Reading a nanobody interface with an archaeal KH domain protein

The target is an archaeal protein annotated as a KRR1 small subunit processome component second KH domain-containing protein, and the sequence used may be just one domain of it. The binder is a nanobody of 116 residues. All structures and binding effects described here come from prediction, and none has been measured.

Target sequence: MRKVIVERMRKIKQATPTIEKKLKVKIVFKKDSINLKGPEPEEFLAEQIVRAVDFGFKINEAMLLTNPDFILEFIDIKDFTPRKNLKDVRARLIGKKGKAKKTIENLTGANIVIKGNSVGVIVGSEHLNYVTQAIESLIHGAKHGNVFAYLEHQNARQKKFDRDDLGLKS

Starting nanobody: QVQLVESGGGLVRTGGSLRLSCAASGSTLSDLDVKWYRQAPGLQREWIATIVVGPPNLYASSVEGRFTGSRENEETVYLYLNNLEPEDTAVYYCEVQPGRREPSYWGQGTQVTVSS

Predicted starting complex, target first:
């Protein structure tokens, strides 16, 4: 059994049927927490999904974590800047009409949520380092165009490695 | 396992220039992105540049336009520091991570001191 303290109980309740249908767990609601009851591997996955939904991810985004190639990672913006007011930093990460965040998501396959001083990332493990570099760079004021070119370059390198590993020229 | 050695630091007057080197042994740097960090006394370590395999390099806004990274051979990555100011005084480190599931490797650092 696992206990998880949650802030967004209504969202967790809405997500519960999807989680319980996919995983061998039962979710028991308390005042400010939930209990997860099931096999230990399933309880761990359900905990990660609940933490993601509680942070602000949609249920379909959080359910990616049932695939072992996907990772949930949190980045504390304060670790990368001495600024007290993080409004401008968050604005750089989001961009006009959310375009910067959406571009990073499109180029890396990541799902990104920005909440307070934290950035949540759900991404395939092979792209985590690229996403982390992109976020760190933007926090430190790197030009958006250069960050996007970096990500496009990493995509081209990844496609070449994937082709070579599959032996498609046999 | 990668062993990194930074060099090229020293004492320079405001407005001066230095060239830092990040040299590898046990591997080449030709296929590795090289990150540069600095740490001033009493402050947290700060990312300042990533010298990527393939353009463009990435720079923190505090150094954009003044610092330039270069890959001039397979074992060494350079960071050219221009128009230095006293606030650039720090120990400068390079770092690589050869693979996603591998540890990062750091050099010992090279001191840069900018006098008024």
């Amino acid at each position: 059994m696992r206990k998880v303290i949650v802030e967004r109980m209504r969202k967790i309740k809405q997500a519960t049927p999807t989680i319980e249908k996919k995983l061998k767990v039962k979710i028991v609601f308390k005042k400010d927490s939930i209990n997860l009851k099931g096999p230990e591997p399933e309880e761990f996955l359900a905990e990660q999904i609940v933490r993601a939904v509680d942070f602000g991810f949609k249920i379909n985004e959080a359910m990616l974590l049932t695939n072992p190639d996907f990772i949930l990672e949190f980045i504390d913006i304060k670790d990368f800047t001495p600024r007290k007011n993080l409004k401008d930093v968050r604005a750089r990460l989001i961009g006009k009409k959310g375009k910067a965040k959406k571009t990073i998501e499109n180029l890396t396959g990541a799902n990104i949520v920005i909440k307070g001083n934290s950035v949540g990332v759900i991404v395939g493990s092979e792209h985590l380092n690229y996403v982390t570099q992109a976020i760190e760079s933007l926090i430190h004021g790197a030009k958006h165009g250069n960050v996007f070119a970096y990500l496009e370059h990493q995509n081209a390198r990844q496609k070449k490695f994937d082709r070579d590993d599959l032996g498609l020229k046999s | 396992q990668v062993q990194l050695v930074e060099s090229g630091g020293g004492l320079v007057r405001t407005g001066g220039s230095l060239r830092l080197s990040c040299a590898a042994s046990g591997s080449t740097l030709s296929d590795l992105d090289v990150k540069w960090y600095r740490q001033a006394p009493g402050l947290q370590r700060e990312w300042i540049a990533t010298i990527v395999v393939g353009p463009p390099n990435l720079y923190a806004s505090s150094v954009e336009g003044r610092f330039t990274g270069s890959r001039e051979n397979e074992e060494t990555v350079y960071l050219y520091l221009n128009n230095l100011e006293p606030e650039d005084t720090a120990v400068y480190y390079c770092e690589v991570q050869p693979g996603r599931r591998e540890p990062s490797y750091w050099g010992q650092g090279t001191q840069v001191t900018v006098s008024s």

Residues are numbered sequentially along each chain, without an antibody numbering scheme. The starting design lies against a mostly helical face of the target. In CDR2, Leu58 rests among target Gln133, Asn146, Val147 and Tyr150, Val52 leans on Tyr150, and Pro56 covers Asn146 and Ala149. The backbones of binder Val53 and Asp31 hydrogen bond to target His153 and Arg157, respectively, while binder Lys35 and Thr50 hydrogen bond to Gln133.

The framework also takes part: Trp47 lies across target Glu136, Ser137 and His140, and Ser61 hydrogen bonds to the His140 backbone. From CDR3, Arg100 reaches target Ser125. Each step mutates the nanobody and compares the result with the parent, meaning the best design so far.

Step 1. P55Y+L58V is computed to be strongly unfavorable. In the parent, Pro55 only grazes target His153, whereas its CDR2 neighbor Leu58 is well surrounded. The variant cannot be placed reliably on the target, so its contacts are unknown. Valine may be too short to reach Val147 and Tyr150, or losing proline may loosen the loop. The starting design remains the parent.

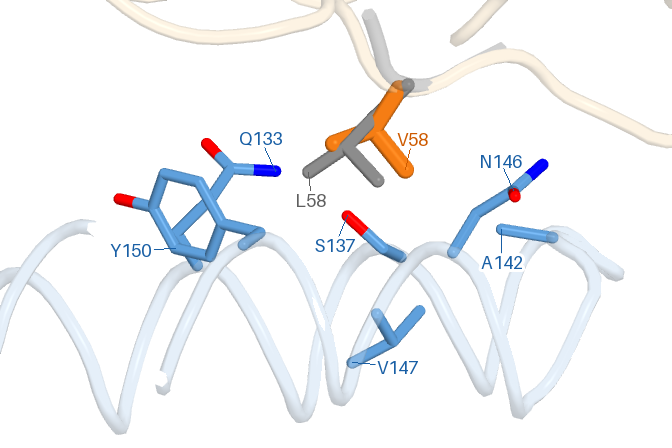
L58V near target Gln133, Asn146, Val147 and Tyr150, with the old side chain gray, the new one orange and target residues blue. Dashes in these pictures mark polar contacts in a single prediction; a bond that most other predictions lack is treated as absent in the text.

Step 2. The pair Y59Q+R100M is computed to be unfavorable and is dropped. Methionine keeps a long side chain at CDR3 position 100 but lacks the guanidinium group suited to hydrogen bonding with target Ser125. Tyr59, in CDR2, has only a marginal contact with target Ala142. With no dependable model of the complex, either mutation could be responsible.

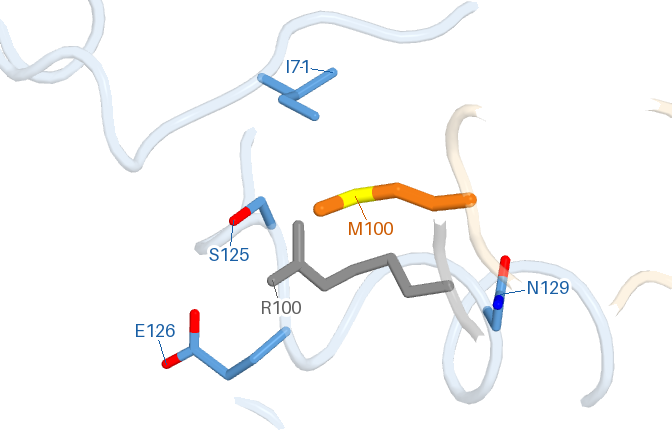
R100M beside target Ile71, Ser125, Glu126 and Asn129.

Step 3. For D33K+G54R+L58Y, the computed effect is very unfavorable, and no convincing binding mode emerges. Asp33 of CDR1 lies at the edge of target Tyr150, Gln154 and Arg157, and Gly54 of CDR2 skims His153. Making both positive could repel Arg157, while tyrosine may crowd the space that Leu58 occupies. The parent is unchanged.

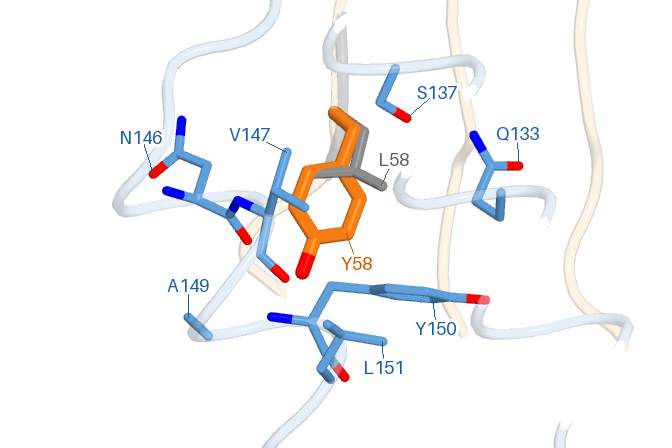
L58Y among target Gln133, Asn146, Val147 and Tyr150, with the variant superposed on the parent's pose.

Step 4. K35L+V53H+Q97N is computed to be highly unfavorable and is discarded. Leucine cannot supply the hydrogen bond from CDR1 Lys35 to target Gln133. Histidine puts a ring where Val53 rests against target Arg157, and asparagine shortens CDR3 Gln97, which only brushes target Asn129. The lost polar group is a plausible cause, but the variant's position is too uncertain to tell.

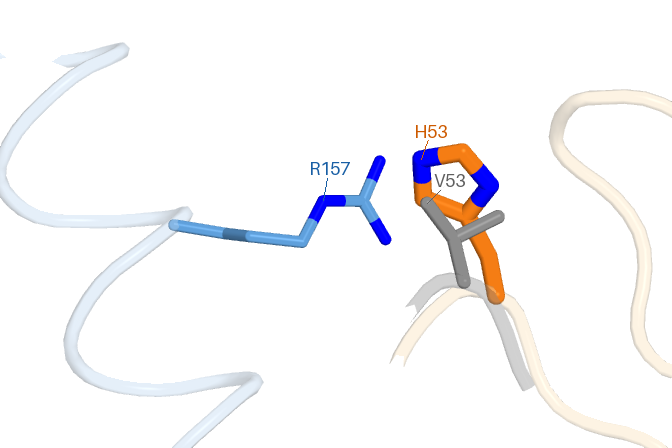
V53H next to target Arg157.

Step 5. Combining L58I+Y59G gives an unfavorable computed result, so the parent stands. Isoleucine preserves the size and hydrophobicity of Leu58 opposite target Val147 and Tyr150, although it branches closer to the backbone. Glycine removes the whole Tyr59 side chain and adds flexibility, which may unsettle this end of CDR2. No trustworthy complex is available to check that idea.

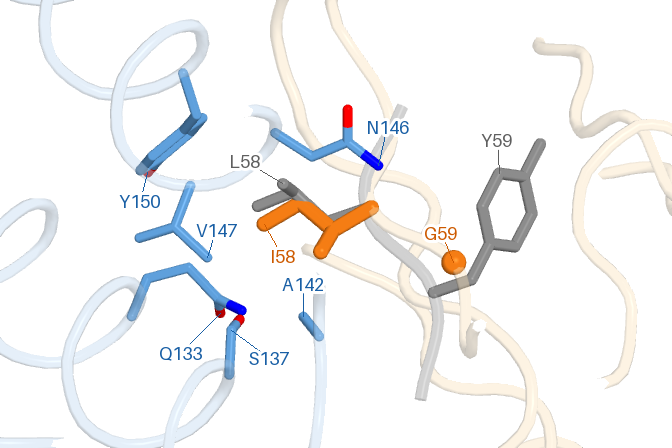
L58I+Y59G, with target Gln133, Ala142, Asn146, Val147 and Tyr150 drawn.

Step 6. D31G+L58Y is computed to be strongly unfavorable and is not kept. Asp31 in CDR1 bonds to target Arg157 through its backbone, which glycine could also do in principle, though with less conformational restraint. The mutation shared with step 3 is Tyr58, and again the nanobody finds no well-defined placement. Suspicion therefore falls on a large ring between target Gln133 and Tyr150.

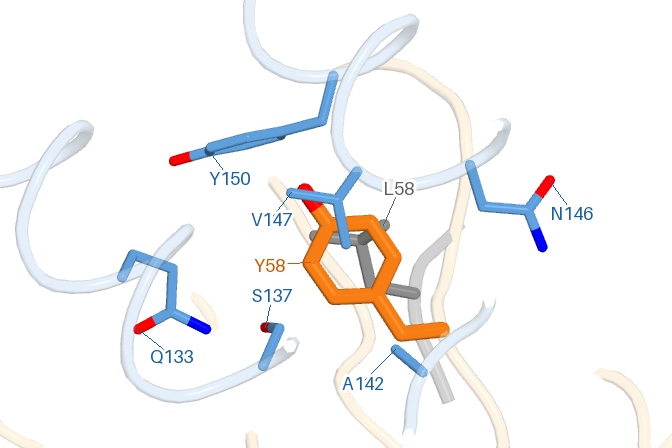
L58Y facing target Gln133, Ser137, Val147 and Tyr150.

Step 7. L32D+V53E+G99R is computed to be favorable, and all three mutations pass into the new parent. Val53 offered a backbone hydrogen bond to target His153 and nonpolar contact with Arg157. Glu53 hydrogen bonds to His153 and forms a salt bridge with Arg157, a natural use of a carboxylate beside a basic patch.

Position 32 in CDR1 makes no persistent contact before or after, and Arg99 in CDR3 just reaches target Asn129, where glycine had no stable partner. Framework Gln44 also gains a hydrogen bond to the target Asp79 backbone. Glu53 offers the most visible explanation, but its contribution is not isolated.

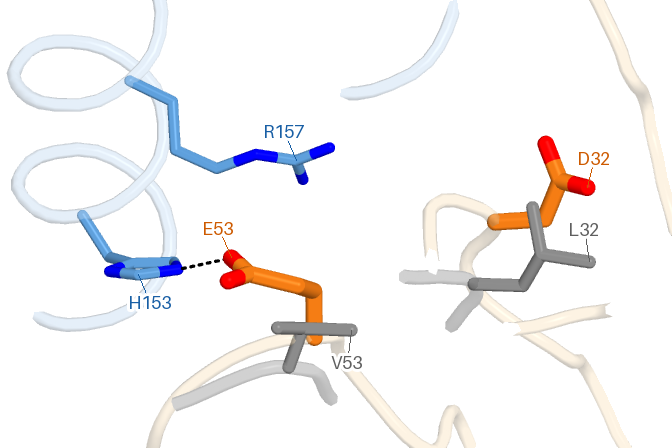
V53E and L32D, shown with target His153 and Arg157.

Step 8. With P55L+L58I+R100N, the prediction is very unfavorable, and the step 7 parent stays. In that parent, Pro55 is on the fringe of target His153 and Arg100 on the fringe of Asn129, while Leu58 keeps its original neighbors. The variant has no reliable pose. As in step 1, proline is removed, so loop shape may matter, although both steps also alter position 58.

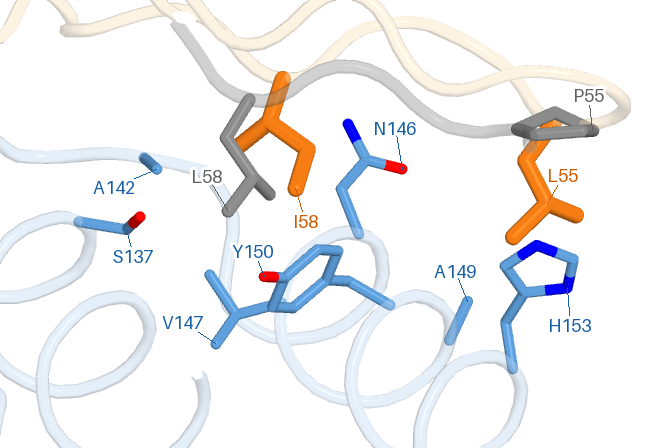
L58I and P55L near target Asn146, Val147, Tyr150 and His153.

Step 9. L58W+R100Y is computed to be highly unfavorable and is set aside. Tryptophan brings the largest side chain to the space Leu58 fills by target Asn146, Val147 and Tyr150, and tyrosine removes the charge from the lightly engaged Arg100. The complex is no longer modelled with confidence. Crowding at position 58 would agree with the earlier tyrosine variants.

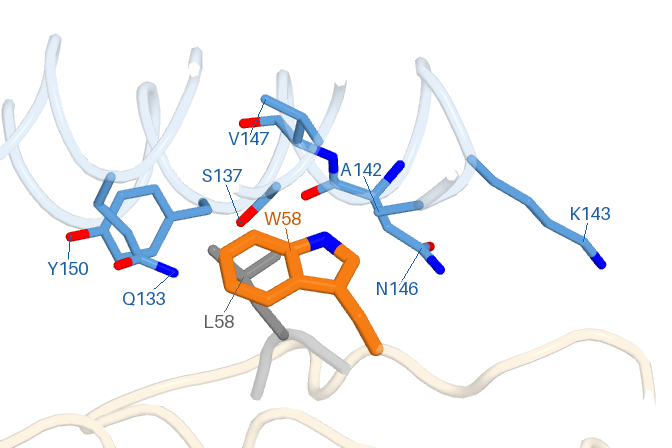
L58W amid target Gln133, Asn146, Val147 and Tyr150.

Step 10. On its own, Y59W is computed to be strongly unfavorable, leaving the parent in place. Tyr59 scarcely meets target Ala142, yet replacing it costs the design a credible binding mode. Target contacts do not explain this. Since glutamine and glycine here also belong to poorer variants, tyrosine may help support the nanobody's own structure.

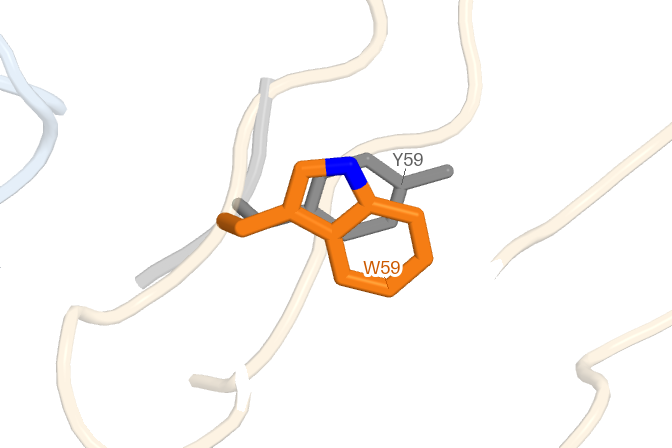
Y59W, with no target residue near enough to be drawn.

Step 11. The single mutation V52F is likewise computed to be very unfavorable and is not carried forward. Val52 in CDR2 sits against the ring of target Tyr150. Phenylalanine might seem to offer aromatic stacking, but the variant does not settle into a clear position. Probably valine already fills the available space, and a ring forces the surfaces apart.

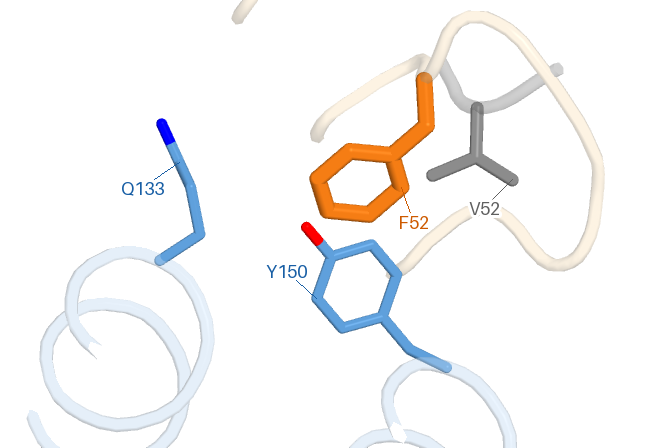
V52F beside target Gln133 and Tyr150.

Step 12. D33E+P56A is computed to be favorable and becomes the parent. Going into this step, Asp33 hydrogen bonds to target Tyr150 and Gln154 and forms a salt bridge with Arg157. Glu33 gives up the salt bridge but keeps the hydrogen bonds, and it also lies against Tyr150, plausibly thanks to its extra methylene.

In CDR2, Ala56 contacts target His153, whereas proline contacted Asn146 and Ala149. Binder Arg99 now rests on target Phe161. The gain may reflect a closer fit along this helical face, and it cannot be divided between the two mutations.

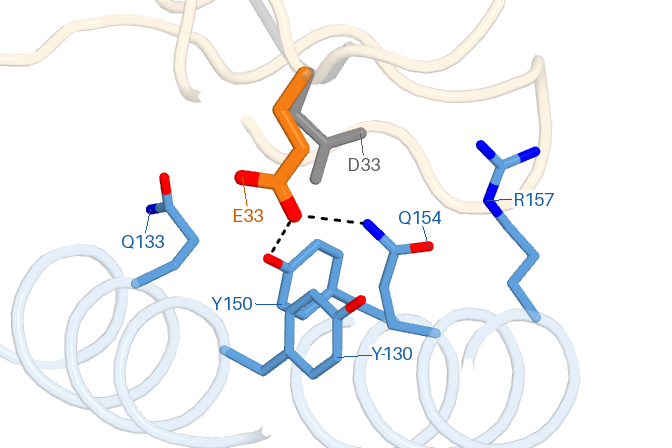
D33E with target Tyr130, Gln133, Tyr150, Gln154 and Arg157.

Step 13. For E102F, the computed effect is favorable, and the mutation is retained in a new parent. Neither glutamate nor phenylalanine at this CDR3 position contacts the target consistently, so the effect appears indirect, perhaps through loop conformation or the removal of a negative charge.

The visible changes lie elsewhere. Binder Asp31 comes to rest on target Phe161, and Glu33 and Lys35 gain hydrogen bonds to Asn129. Lys35 loses the salt bridge to target Glu136 that it had in the previous parent, and Leu58 leaves Gln133.

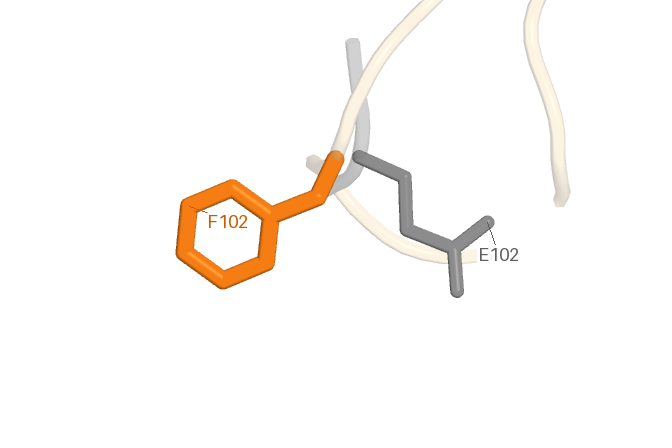
E102F, which has no target residue within drawing range.

Step 14. D31E+L58Y+Q97L is computed to be strongly unfavorable, so the step 13 parent continues. Glutamate lengthens the residue touching target Phe161, and leucine removes the amide of Gln97, now seated against Asn129. Tyrosine again replaces Leu58 beside Val147 and Tyr150. As with every aromatic residue placed there so far, no dependable pose results, though the accompanying mutations may contribute.

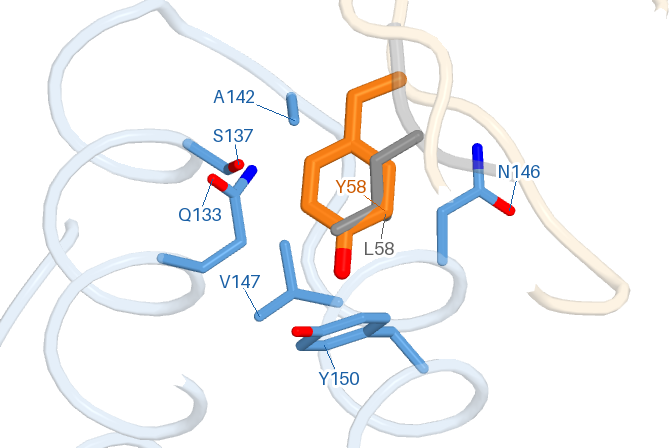
L58Y in the vicinity of target Asn146, Val147 and Tyr150.

Step 15. The set E33L+Y59F+R99M comes out highly unfavorable in the computation and is dropped. Leucine cannot make the hydrogen bonds of Glu33 to target Asn129, Tyr150 and Gln154. Methionine might still cover Phe161, but it cannot replace the salt bridge that Arg99 makes with target Asp165 in the parent. Phenylalanine removes the hydroxyl of Tyr59. The variant's placement is unresolved, and the combined loss of polar groups is a likely reason.

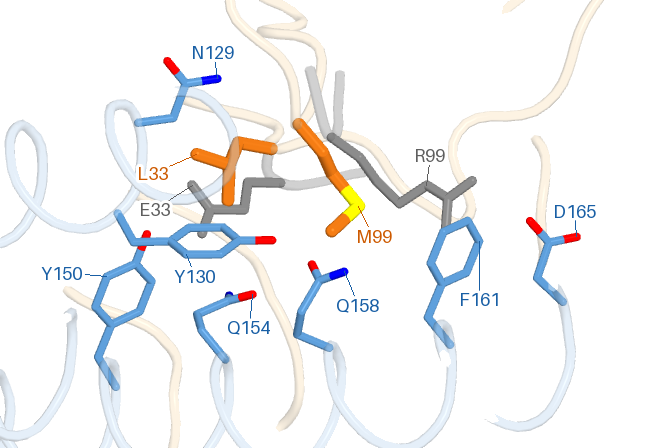
E33L and R99M with target Asn129, Tyr150, Gln154, Phe161 and Asp165.

Step 16. R99E is computed to be unfavorable, and arginine stays. Arg99 lies on target Phe161 and pairs with Asp165, whereas Glu99 does neither and merely skims Asn129. Repulsion from Asp165 is a reasonable inference.

CDR1 suffers too, losing the links from the Ser30 backbone to target Arg157, from Asp31 to Phe161 and from Glu33 to Asn129. The Lys35 salt bridge to Glu136 and the Leu58 contact with Gln133 return, evidently without compensating.

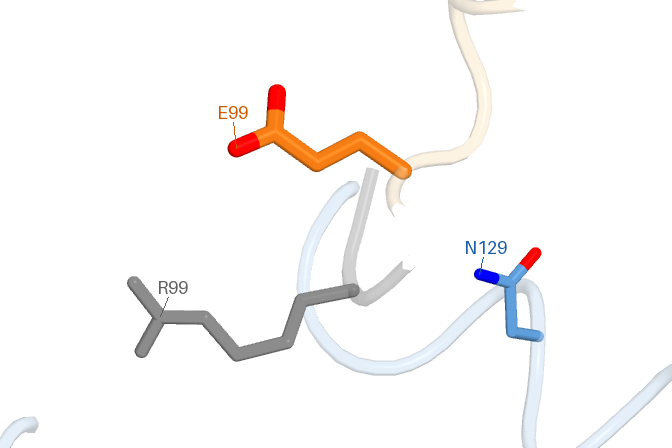
R99E near target Asn129, with the parent superposed on the variant's pose.

Step 17. Alone, L58I is computed to be essentially neutral, and the parent keeps leucine. Ile58 still contacts target Val147 and Tyr150, exchanging Asn146 for Ser137 and Ala142. Binder Arg101 gains a hydrogen bond to target Ser125, while Ser30 loses its bond to Arg157. The site thus seems to accept either aliphatic shape, which suggests that the losses in steps 5 and 8 owe more to the accompanying mutations.

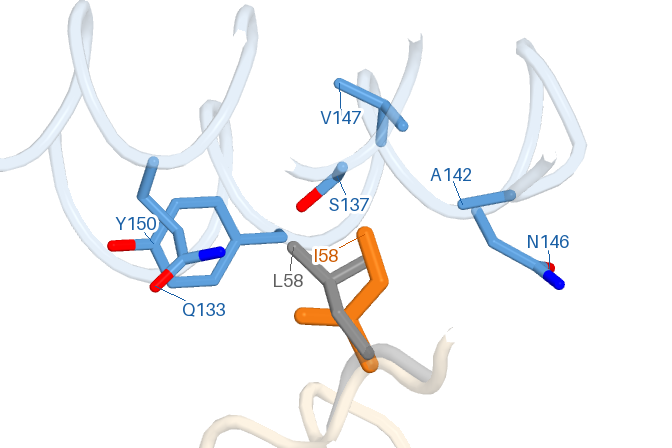
L58I among target Ser137, Ala142, Asn146, Val147 and Tyr150.

Step 18. E33N+E53V+A56P is computed to be strongly unfavorable and is not adopted. It restores the starting residues at positions 53 and 56 and puts a shorter, neutral amide at 33, and the nanobody shifts on the target. Asn33 hydrogen bonds to Gln133 instead of Asn129, Tyr150 and Gln154. Val53 and Pro56 both leave His153, the former making a backbone hydrogen bond to Gln154 and the latter settling on Ala149 and Tyr150.

Binder Ser30, Asp31 and Lys35 lose their holds on Arg157, Phe161 and Asn129, respectively. New contacts with target Glu136, Lys143 and Glu73 do not make up the difference. The replaced residues may work together to position the nanobody.

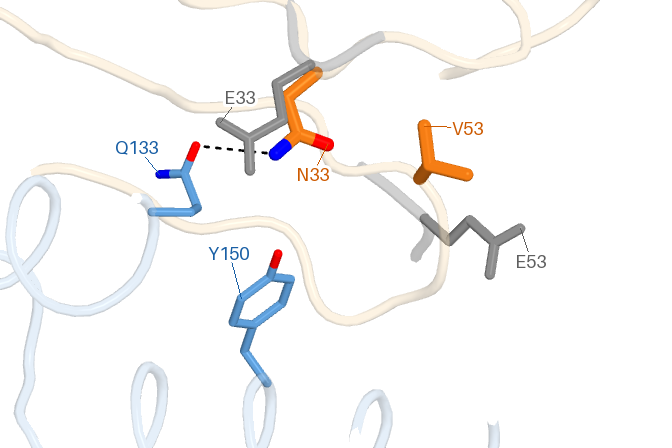
E33N and E53V with target Gln133 and Tyr150, the parent being superposed on the variant's pose.

The best design overall is the parent from step 13, carrying L32D+D33E+V53E+P56A+G99R+E102F. It is predicted to bind far better than the starting design, and its interface is modelled with confidence.

Final nanobody: QVQLVESGGGLVRTGGSLRLSCAASGSTLSDDEVKWYRQAPGLQREWIATIVEGPANLYASSVEGRFTGSRENEETVYLYLNNLEPEDTAVYYCEVQPRRRFPSYWGQGTQVTVSS

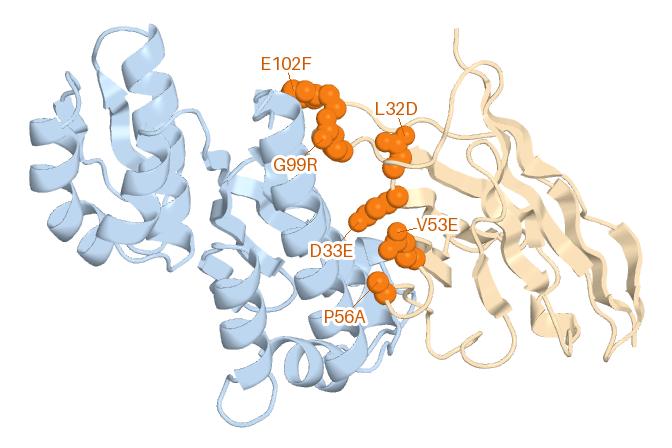
The whole final complex, with the target pale blue, the nanobody pale orange and side chains that differ from the start as orange spheres.

For this target, the predictions favor modest aliphatic side chains around its Tyr150: valine at binder position 52 and leucine or isoleucine at 58. Around these they favor polar and charged partners. Binder Glu33 bonds to target Asn129, Tyr150 and Gln154, Lys35 bonds to Asn129, and Glu53 meets His153 alongside a small Ala56. A long, positive side chain at position 99 suits target Phe161 and Asp165. The support for positions 33, 35, 53 and 56 comes from combined mutations, so their separate worth is uncertain.

Binder Trp47, Thr50 and Ser61 hold the target stretch from Gln133 to Gly141 in both the starting and final models, although they are never varied. Tyr59 and Phe102 are favored despite little or no target contact. The predictions argue against aromatic rings at 52 or 58, a negative charge at 99, and replacing Tyr59, and more tentatively against removing the acidic side chains at 33 and 53 or the proline at 55.